The target is an EXOIII domain protein from Malacoplasma iowae, possibly one domain of a longer chain. The site combines strand edges and a neighbouring helix face, bordered by charged loops. All structures and binding outcomes here are computed predictions, not experimental measurements.

Target: MRDYVAMFILKTILRNKVEIQQVSIVFIHNGSFKYMTRFIKNGVKQSWDAIDVADAFNDLKKVFKDKIIILKNDDNVDLQILQHIFEKKMNEKFDNKIIDISKEAKLKGHKSTKLSSLLKEYDINIKNNRGLPVSVYKSQLLFLLASKMLGIR

Starting 65-residue minibinder: MLKEDEKAIIIPVEDKNGKEFTAIIIYKDDDDGEGDIVEVYAQYGNRPPRKATEEEVREIIRKLI

Predicted structure:
């Protein structure tokens, strides 16, 4: 009944600028992991197939609308980015419920909330051997981590 | 203090009242690419930095993006 989508926002940080390069989501459809990814125009390392950030989120939201979004939302940064994009670029409110992996790890008493430490704790050792984009791979890791930490399906 | 795989951005930002603070953004420079902001601090004047409030993070994001 509740459906979950893991999201990773890939950023490039150079010369005191933060630019969004890619946004990826991972979800389960018909018993299999699926992903959707969009490259963002005006990133520092812009791909030829990059699109405007509003168009990217208009596409992605067709999948994540009314779903709970799994993020690693350290210091509220990624949620603020989502709220900013929706408000300023799309003239919409971002109102999805969020699962913050870092917050949930603290609630469970884990000493470190670093992604690498949590992956070891839950014995998640999937390697990116298939050459998936980093943001897709990290979205998959967040989904698996939430699944093992919280029993999400 | 920065950990070995962390870097910082240090920039001036105005809060909603027009008062300037120094934003300190700590991020990871991982092997697969950048994008992991891990801590955000605000510093007013010569006071020690402290974790940024939600509203300060909002203003920081507006400037950085």
């Amino acid at each position: 009944m509740r459906d979950y989508v893991a999201m990773f926002i890939l950023k490039t940080i150079l010369r005191n600028k933060v630019e969004i390069q890619q946004v990826s989501i991972v979800f389960i459809h018909n018993g299999s992991f699926k992903y959707m990814t969009r490259f963002i125009k005006n990133g520092v390392k812009q791909s030829w197939d990059a699109i405007d950030v509003a168009d990217a989120f208009n596409d992605l939201k067709k999948v994540f609308k009314d779903k709970i979004i799994i993020l690693k939302n350290d210091d509220n940064v990624d949620l603020q980015i989502l709220q900013h994009i929706f408000e300023k670029k799309m003239n919409e409110k971002f109102d999805n419920k969020i699962i913050d992996i870092s917050k949930e790890a603290k609630l469970k008493g884990h000493k470190s909330t670093k992604l690498s430490s949590l992956l070891k704790e839950y014995d998640i050792n999937i390697k990116n051997n298939r050459g998936l984009p980093v943001s897709v791979y990290k979205s998959q890791l967040l989904f698996l981590l939430a699944s093992k930490m919280l029993g999400i399906r | 203090m920065l950990k070995e795989d962390e870097k910082a951005i240090i920039i001036p930002v105005e809060d909603k009242n027009g008062k300037e603070f120094t934003a300190i953004i700590i991020y990871k420079d991982d092997d697969d690419g950048e994008g992991d902001i891990v801590e955000v601090y605000a510093q007013y004047g010569n006071r020690p930095p402290r974790k940024a409030t939600e509203e300060e993070v909002r203003e920081i994001i507006r400037k950085l993006i």

Each step alters the working design, the best binder so far. Swaps are always in the binder, and target residues are labelled as such.

## Step 1: D36Y+E39Q+K51E

D36 forms a salt bridge with target K138, K51 forms one with target D75, and E39 grazes D75. The variant is predicted to bind more weakly and is dropped. It has no reliable pose, but removing the charges behind two salt bridges is a plausible cause.

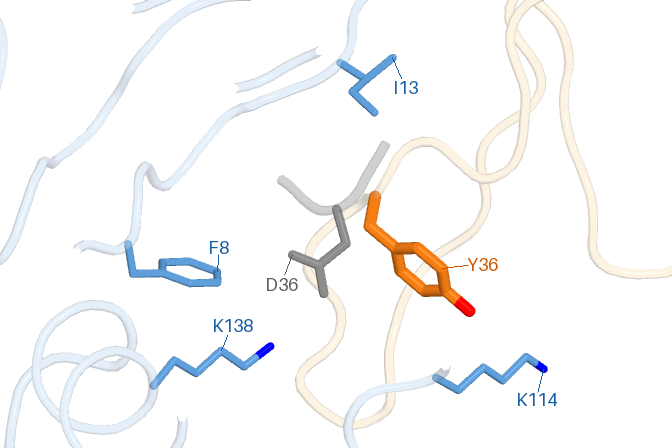
D36Y by target K114 and K138, with the old side chain gray, the new one orange and target residues blue. In every panel, a dashed line is a polar contact in that particular model; the text counts only contacts that most of the models share.

## Step 2: Y27F+V57Q

Y27 rests on target I13, and V57 on target V77 and Q80. Predicted binding is weaker, so the start stays. The model cannot place this variant with confidence; polar glutamine may suit V77 poorly.

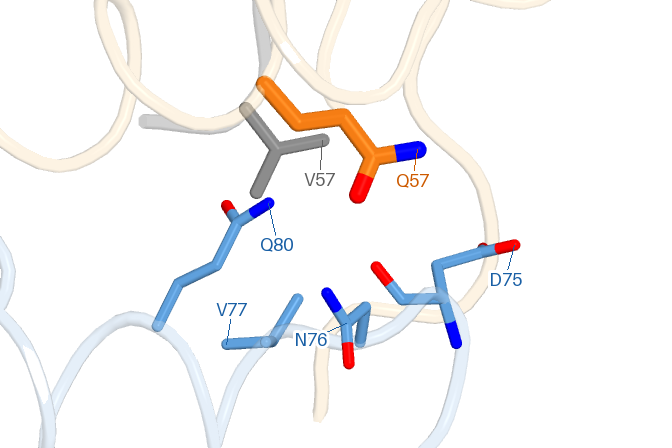
V57Q near target V77 and Q80.

## Step 3: I9V+G35R

I9 lies against target I13 and N16, while G35 pairs backbone to backbone with target K11. This pair is predicted to bind far more weakly and is discarded. No trustworthy pose emerges, though arginine could crowd the strand pairing.

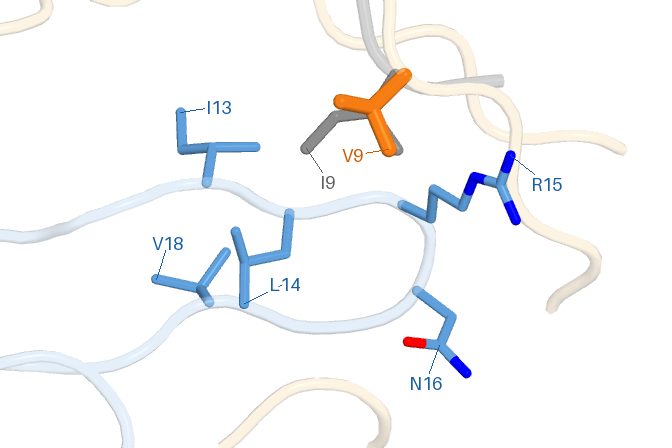
I9V near target I13 and N16.

## Step 4: E34S+E54V

E34 only brushes target L10, K11 and T12, and E54 target N76 and Q80. The result is predicted to bind far more tightly and becomes the working design.

S34 settles against target L10, while V54 stays marginal. L64 gains target K17, and I9 and I11 lose target N16. Shedding two poorly engaged carboxylates may ease the fit, but neither swap is tested alone.

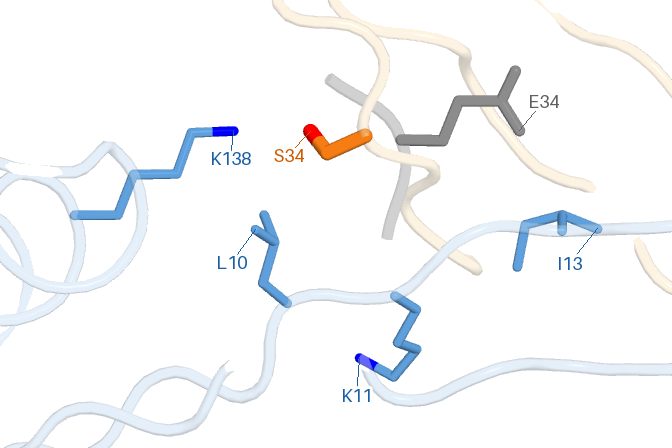
E34S beside target L10 and K11.

## Step 5: K51E+R62F

K51 holds its salt bridge to target D75, and R62 leans on target H84, close to positive K88. The variant is set aside, predicted to bind far more weakly. F62 contacts both H84 and K88, but E51 puts a negative charge beside D75. Turning attraction into repulsion probably outweighs the added packing.

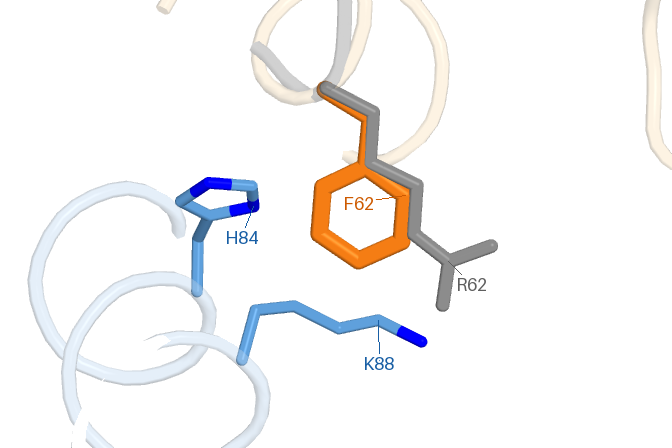
R62F with target H84 and K88.

## Step 6: E39F+V40T+R58L

E39 skims target D75, V40 touches it and hydrogen-bonds to it through the backbone, and R58 hydrogen-bonds to target Q80. Much weaker binding is predicted, and none is kept. Leucine cannot make that side-chain bond, but without a dependable pose the cause remains open.

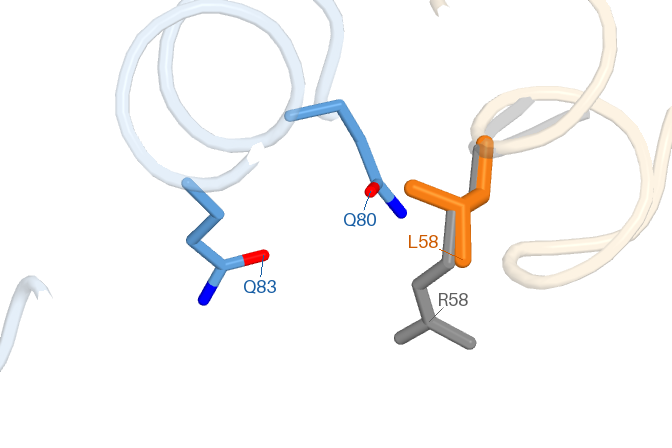
R58L near target Q80 and Q83.

## Step 7: K3E+R58E+R62E

K3 sits near target K114, R58 bonds to target Q80, and R62 lies on target H84 near K88. The triple is predicted to bind far more weakly and is rejected.

E3 touches target K114 and E6 gains a salt bridge to it. However, E58 loses the hydrogen bond and E62 hardly reaches H84. The helix contacts seem to matter more than relieving like charges.

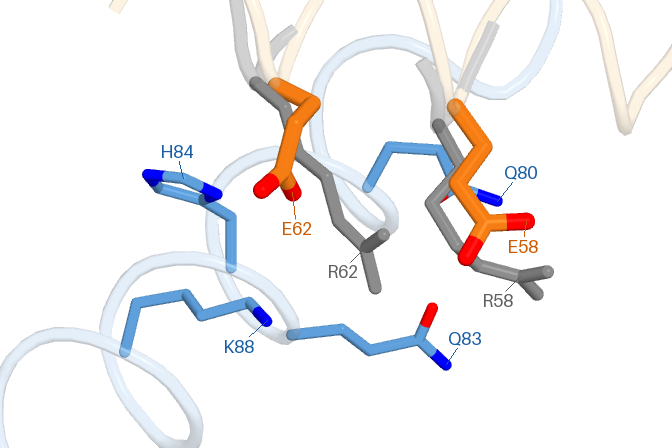
R62E and R58E facing target Q80, H84 and K88.

## Step 8: G35A+E39A

G35 pairs with the backbone of target K11, and E39 makes only glancing contact with target D75. Predicted to bind more tightly, this pair joins the working design.

A35 keeps the pairing and adds packing on target T12 and I13, while A39 remains peripheral. I9 and I11 regain target N16, and D32 bridges to target K138, though V57 loses target V77 and L64 target K17. The methyl may fill a small gap, and removing an acid near D75 may also help.

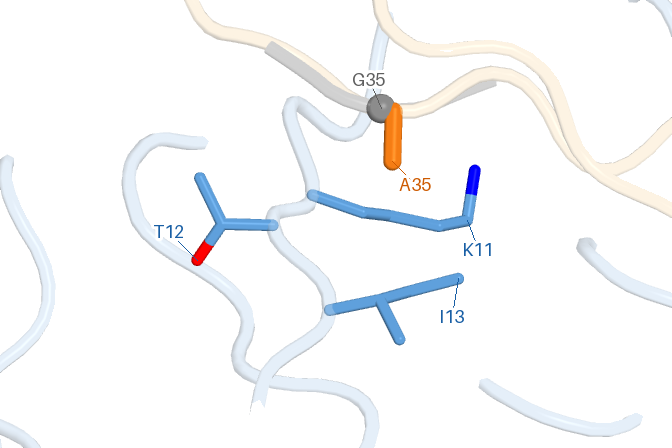
G35A against target K11, T12 and I13.

## Step 9: I61V+L64I

I61 nestles among target Q80, I81 and H84, and L64 touches target V18 and pairs with its backbone. Predicted binding is essentially unchanged, so the working design stands. Both replacements preserve those contacts, suggesting that similar aliphatic side chains are tolerated here.

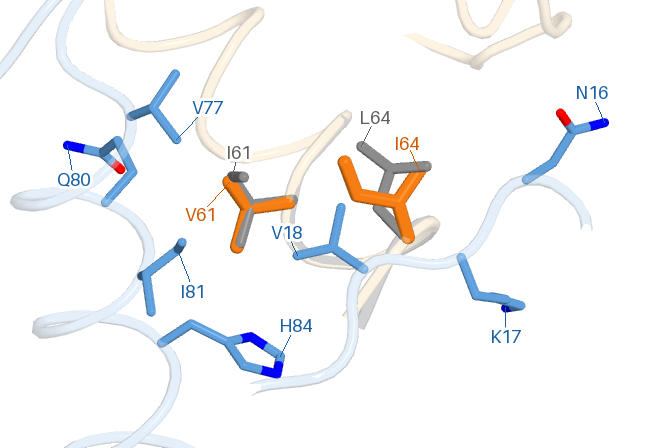
I61V and L64I with target V18, Q80, I81 and H84.

## Step 10: D5G+I11A+I37V

D5 has no lasting target contact, I11 touches target N16, and I37 meets target V77. These swaps are predicted to bind more weakly and are left behind. V37 still reaches V77, but A11 loses N16 and L64 stops packing on target V18. Smaller side chains likely loosen the fit.

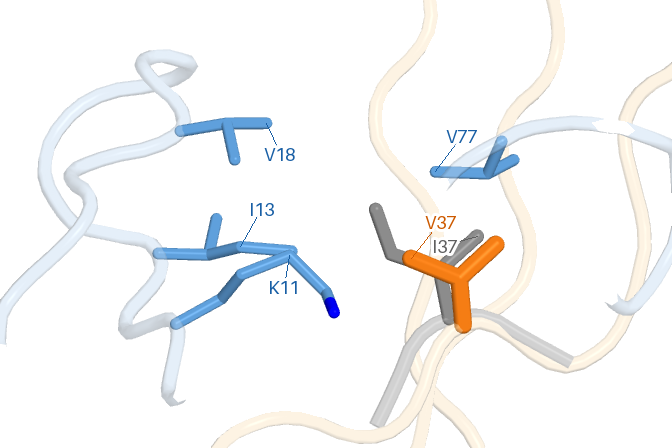
I37V among target I13, V18 and V77.

## Step 11: V54K+I65V

V54 now touches target N76, and I65 contacts target V18, I20 and I81. The prediction is weaker binding, so neither stays. K54 retains N76, while V65 keeps V18 and gains target H84 but loses I20 and I81. Valine may be too short for this hydrophobic patch.

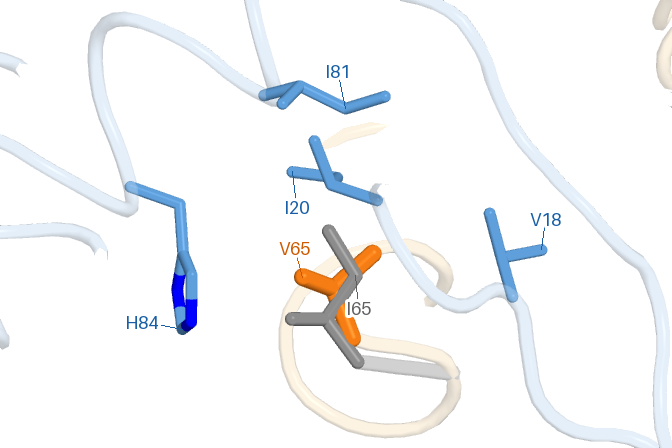
I65V near target V18, I20, I81 and H84.

## Step 12: D30E+I61R+L64M

D30 forms a salt bridge with target K138, I61 sits on target Q80, I81 and H84, and L64 pairs with target V18. The combination is predicted to bind far more weakly and is dropped. Its placement is uncertain, but a long, charged arginine seems ill suited to packing against I81.

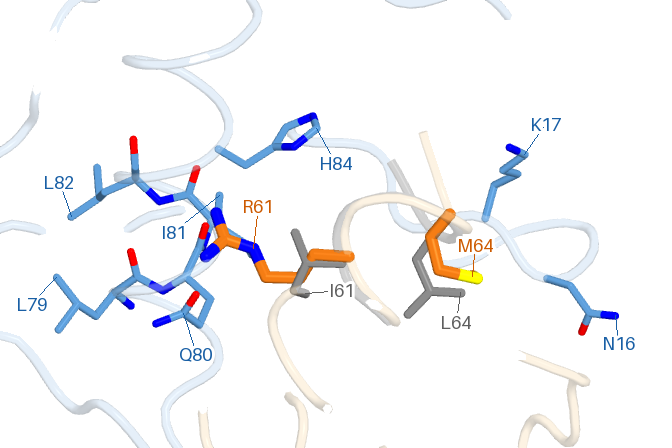
I61R and L64M, overlaid on the earlier design's pose, near target K17, Q80, I81 and H84.

## Step 13: I37L+I61F+K63E

I37 touches target V77, I61 rests on target Q80, I81 and H84, and the K63 backbone bonds to target K17. Far weaker binding is predicted here too, leaving the working design as it is. With no convincing pose, crowding by phenylalanine is only a guess.

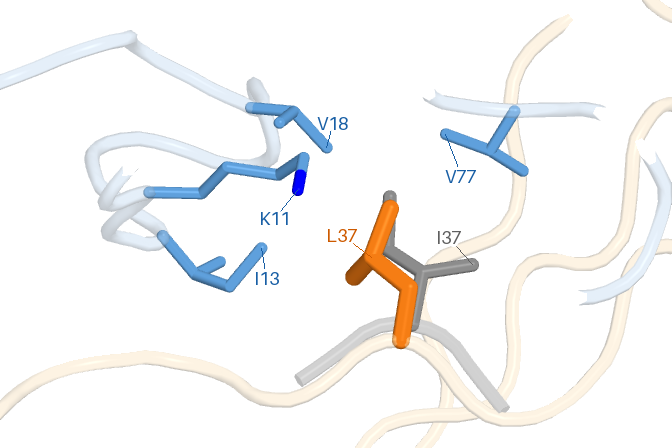
I37L among target I13, V18 and V77.

## Step 14: D29E+D31E+K51R

D29 and D31 make no persistent target contact, and K51 bridges to target D75. This version is predicted to bind more tightly and takes over as the working design.

R51 keeps the bridge, despite nearby target K106. E29 and E31 stay unengaged, and D32 loses target V134 and K138. Arginine's broad charged group might suit D75, but the contacts do not explain the gain.

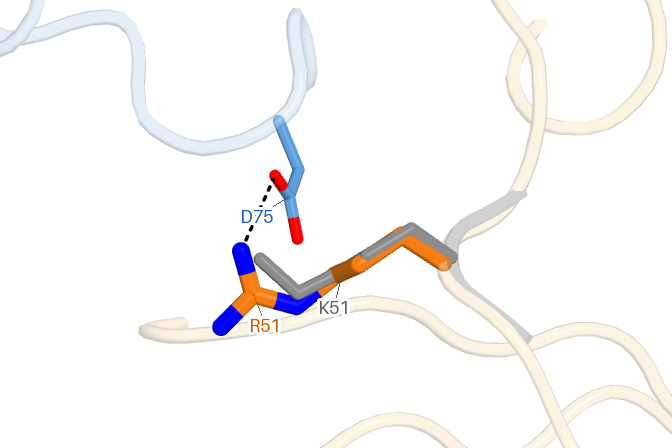
K51R beside target D75.

## Step 15: L64W+I65Y

L64 pairs with target V18, and I65 contacts target V18, I81 and H84. The variant is predicted to bind much more weakly and is discarded.

W64 still touches V18 but loses the backbone bond, and K63 loses its bond to target K17. Y65 shifts to target I20 and K89. The large rings probably push the binder's tail out of position.

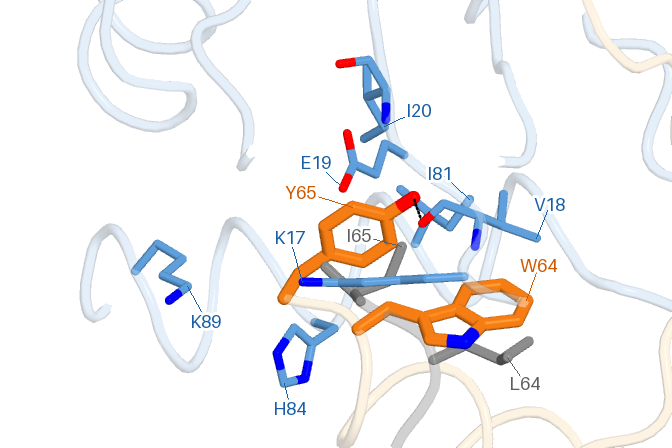
I65Y and L64W near target V18, I20, I81 and K89.

## Step 16: E14K+K19E

Neither E14 nor K19 consistently touches the target. The pair is predicted to bind about as tightly and is not adopted. Both new residues also stay clear, which likely explains the small effect, although V57 regains target V77.

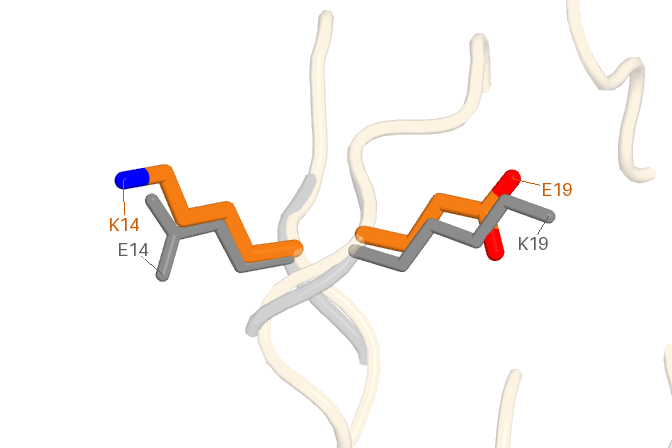
E14K and K19E, with no target residue close enough to draw.

## Step 17: K28E+I65V

K28 lies near like-charged target K114, and I65 rests on target V18, I81 and H84. These swaps are predicted to bind more weakly and are not kept.

E28 and D5 both gain salt bridges to K114. Yet V65 retains only H84, and K63 and L64 lose their backbone bonds to target K17 and V18. As in step 11, shortening residue 65 may be the problem.

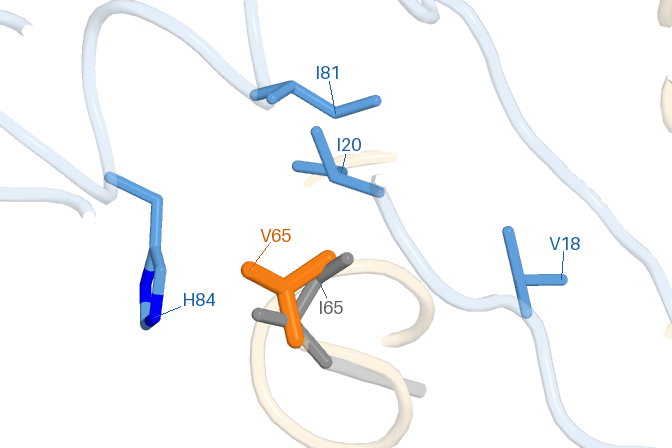
I65V with target V18, I81 and H84.

## The resulting design

The best design comes from step 14 and carries D29E+D31E+E34S+G35A+E39A+K51R+E54V. It is predicted to bind far more tightly than the start, with a confidently modelled interface.

Final sequence: MLKEDEKAIIIPVEDKNGKEFTAIIIYKEDEDGSADIVAVYAQYGNRPPRRATVEEVREIIRKLI

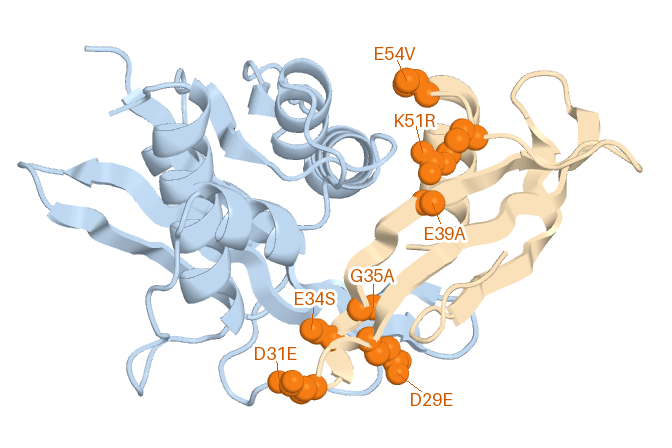
The final complex, with the target pale blue, the binder pale orange and changed side chains as orange spheres.

## What this target wants

The predictions favor backbone pairing at two points: binder 35 with target K11, and binder 64 with target V18. Small residues suit binder 34 and 35, while binder I9, I11 and Y27 cover target I13 and N16. Medium aliphatic side chains suit the hydrophobic patch, with isoleucine at binder 37 and 65, isoleucine or valine at 61, and leucine or isoleucine at 64.

Around that patch, the predictions favor a positive residue at binder 51 and the V40 backbone for target D75, D30 for target K138, and arginines at binder 58 and 62 for target Q80 and H84.

They disfavor acids at binder 51, 58 and 62, bulky replacements at 35, 61, 64 and 65, and valine at 65. New salt bridges to target K114 do not rescue the variants that make them. Since every swap is tested in a group, these preferences remain inferences.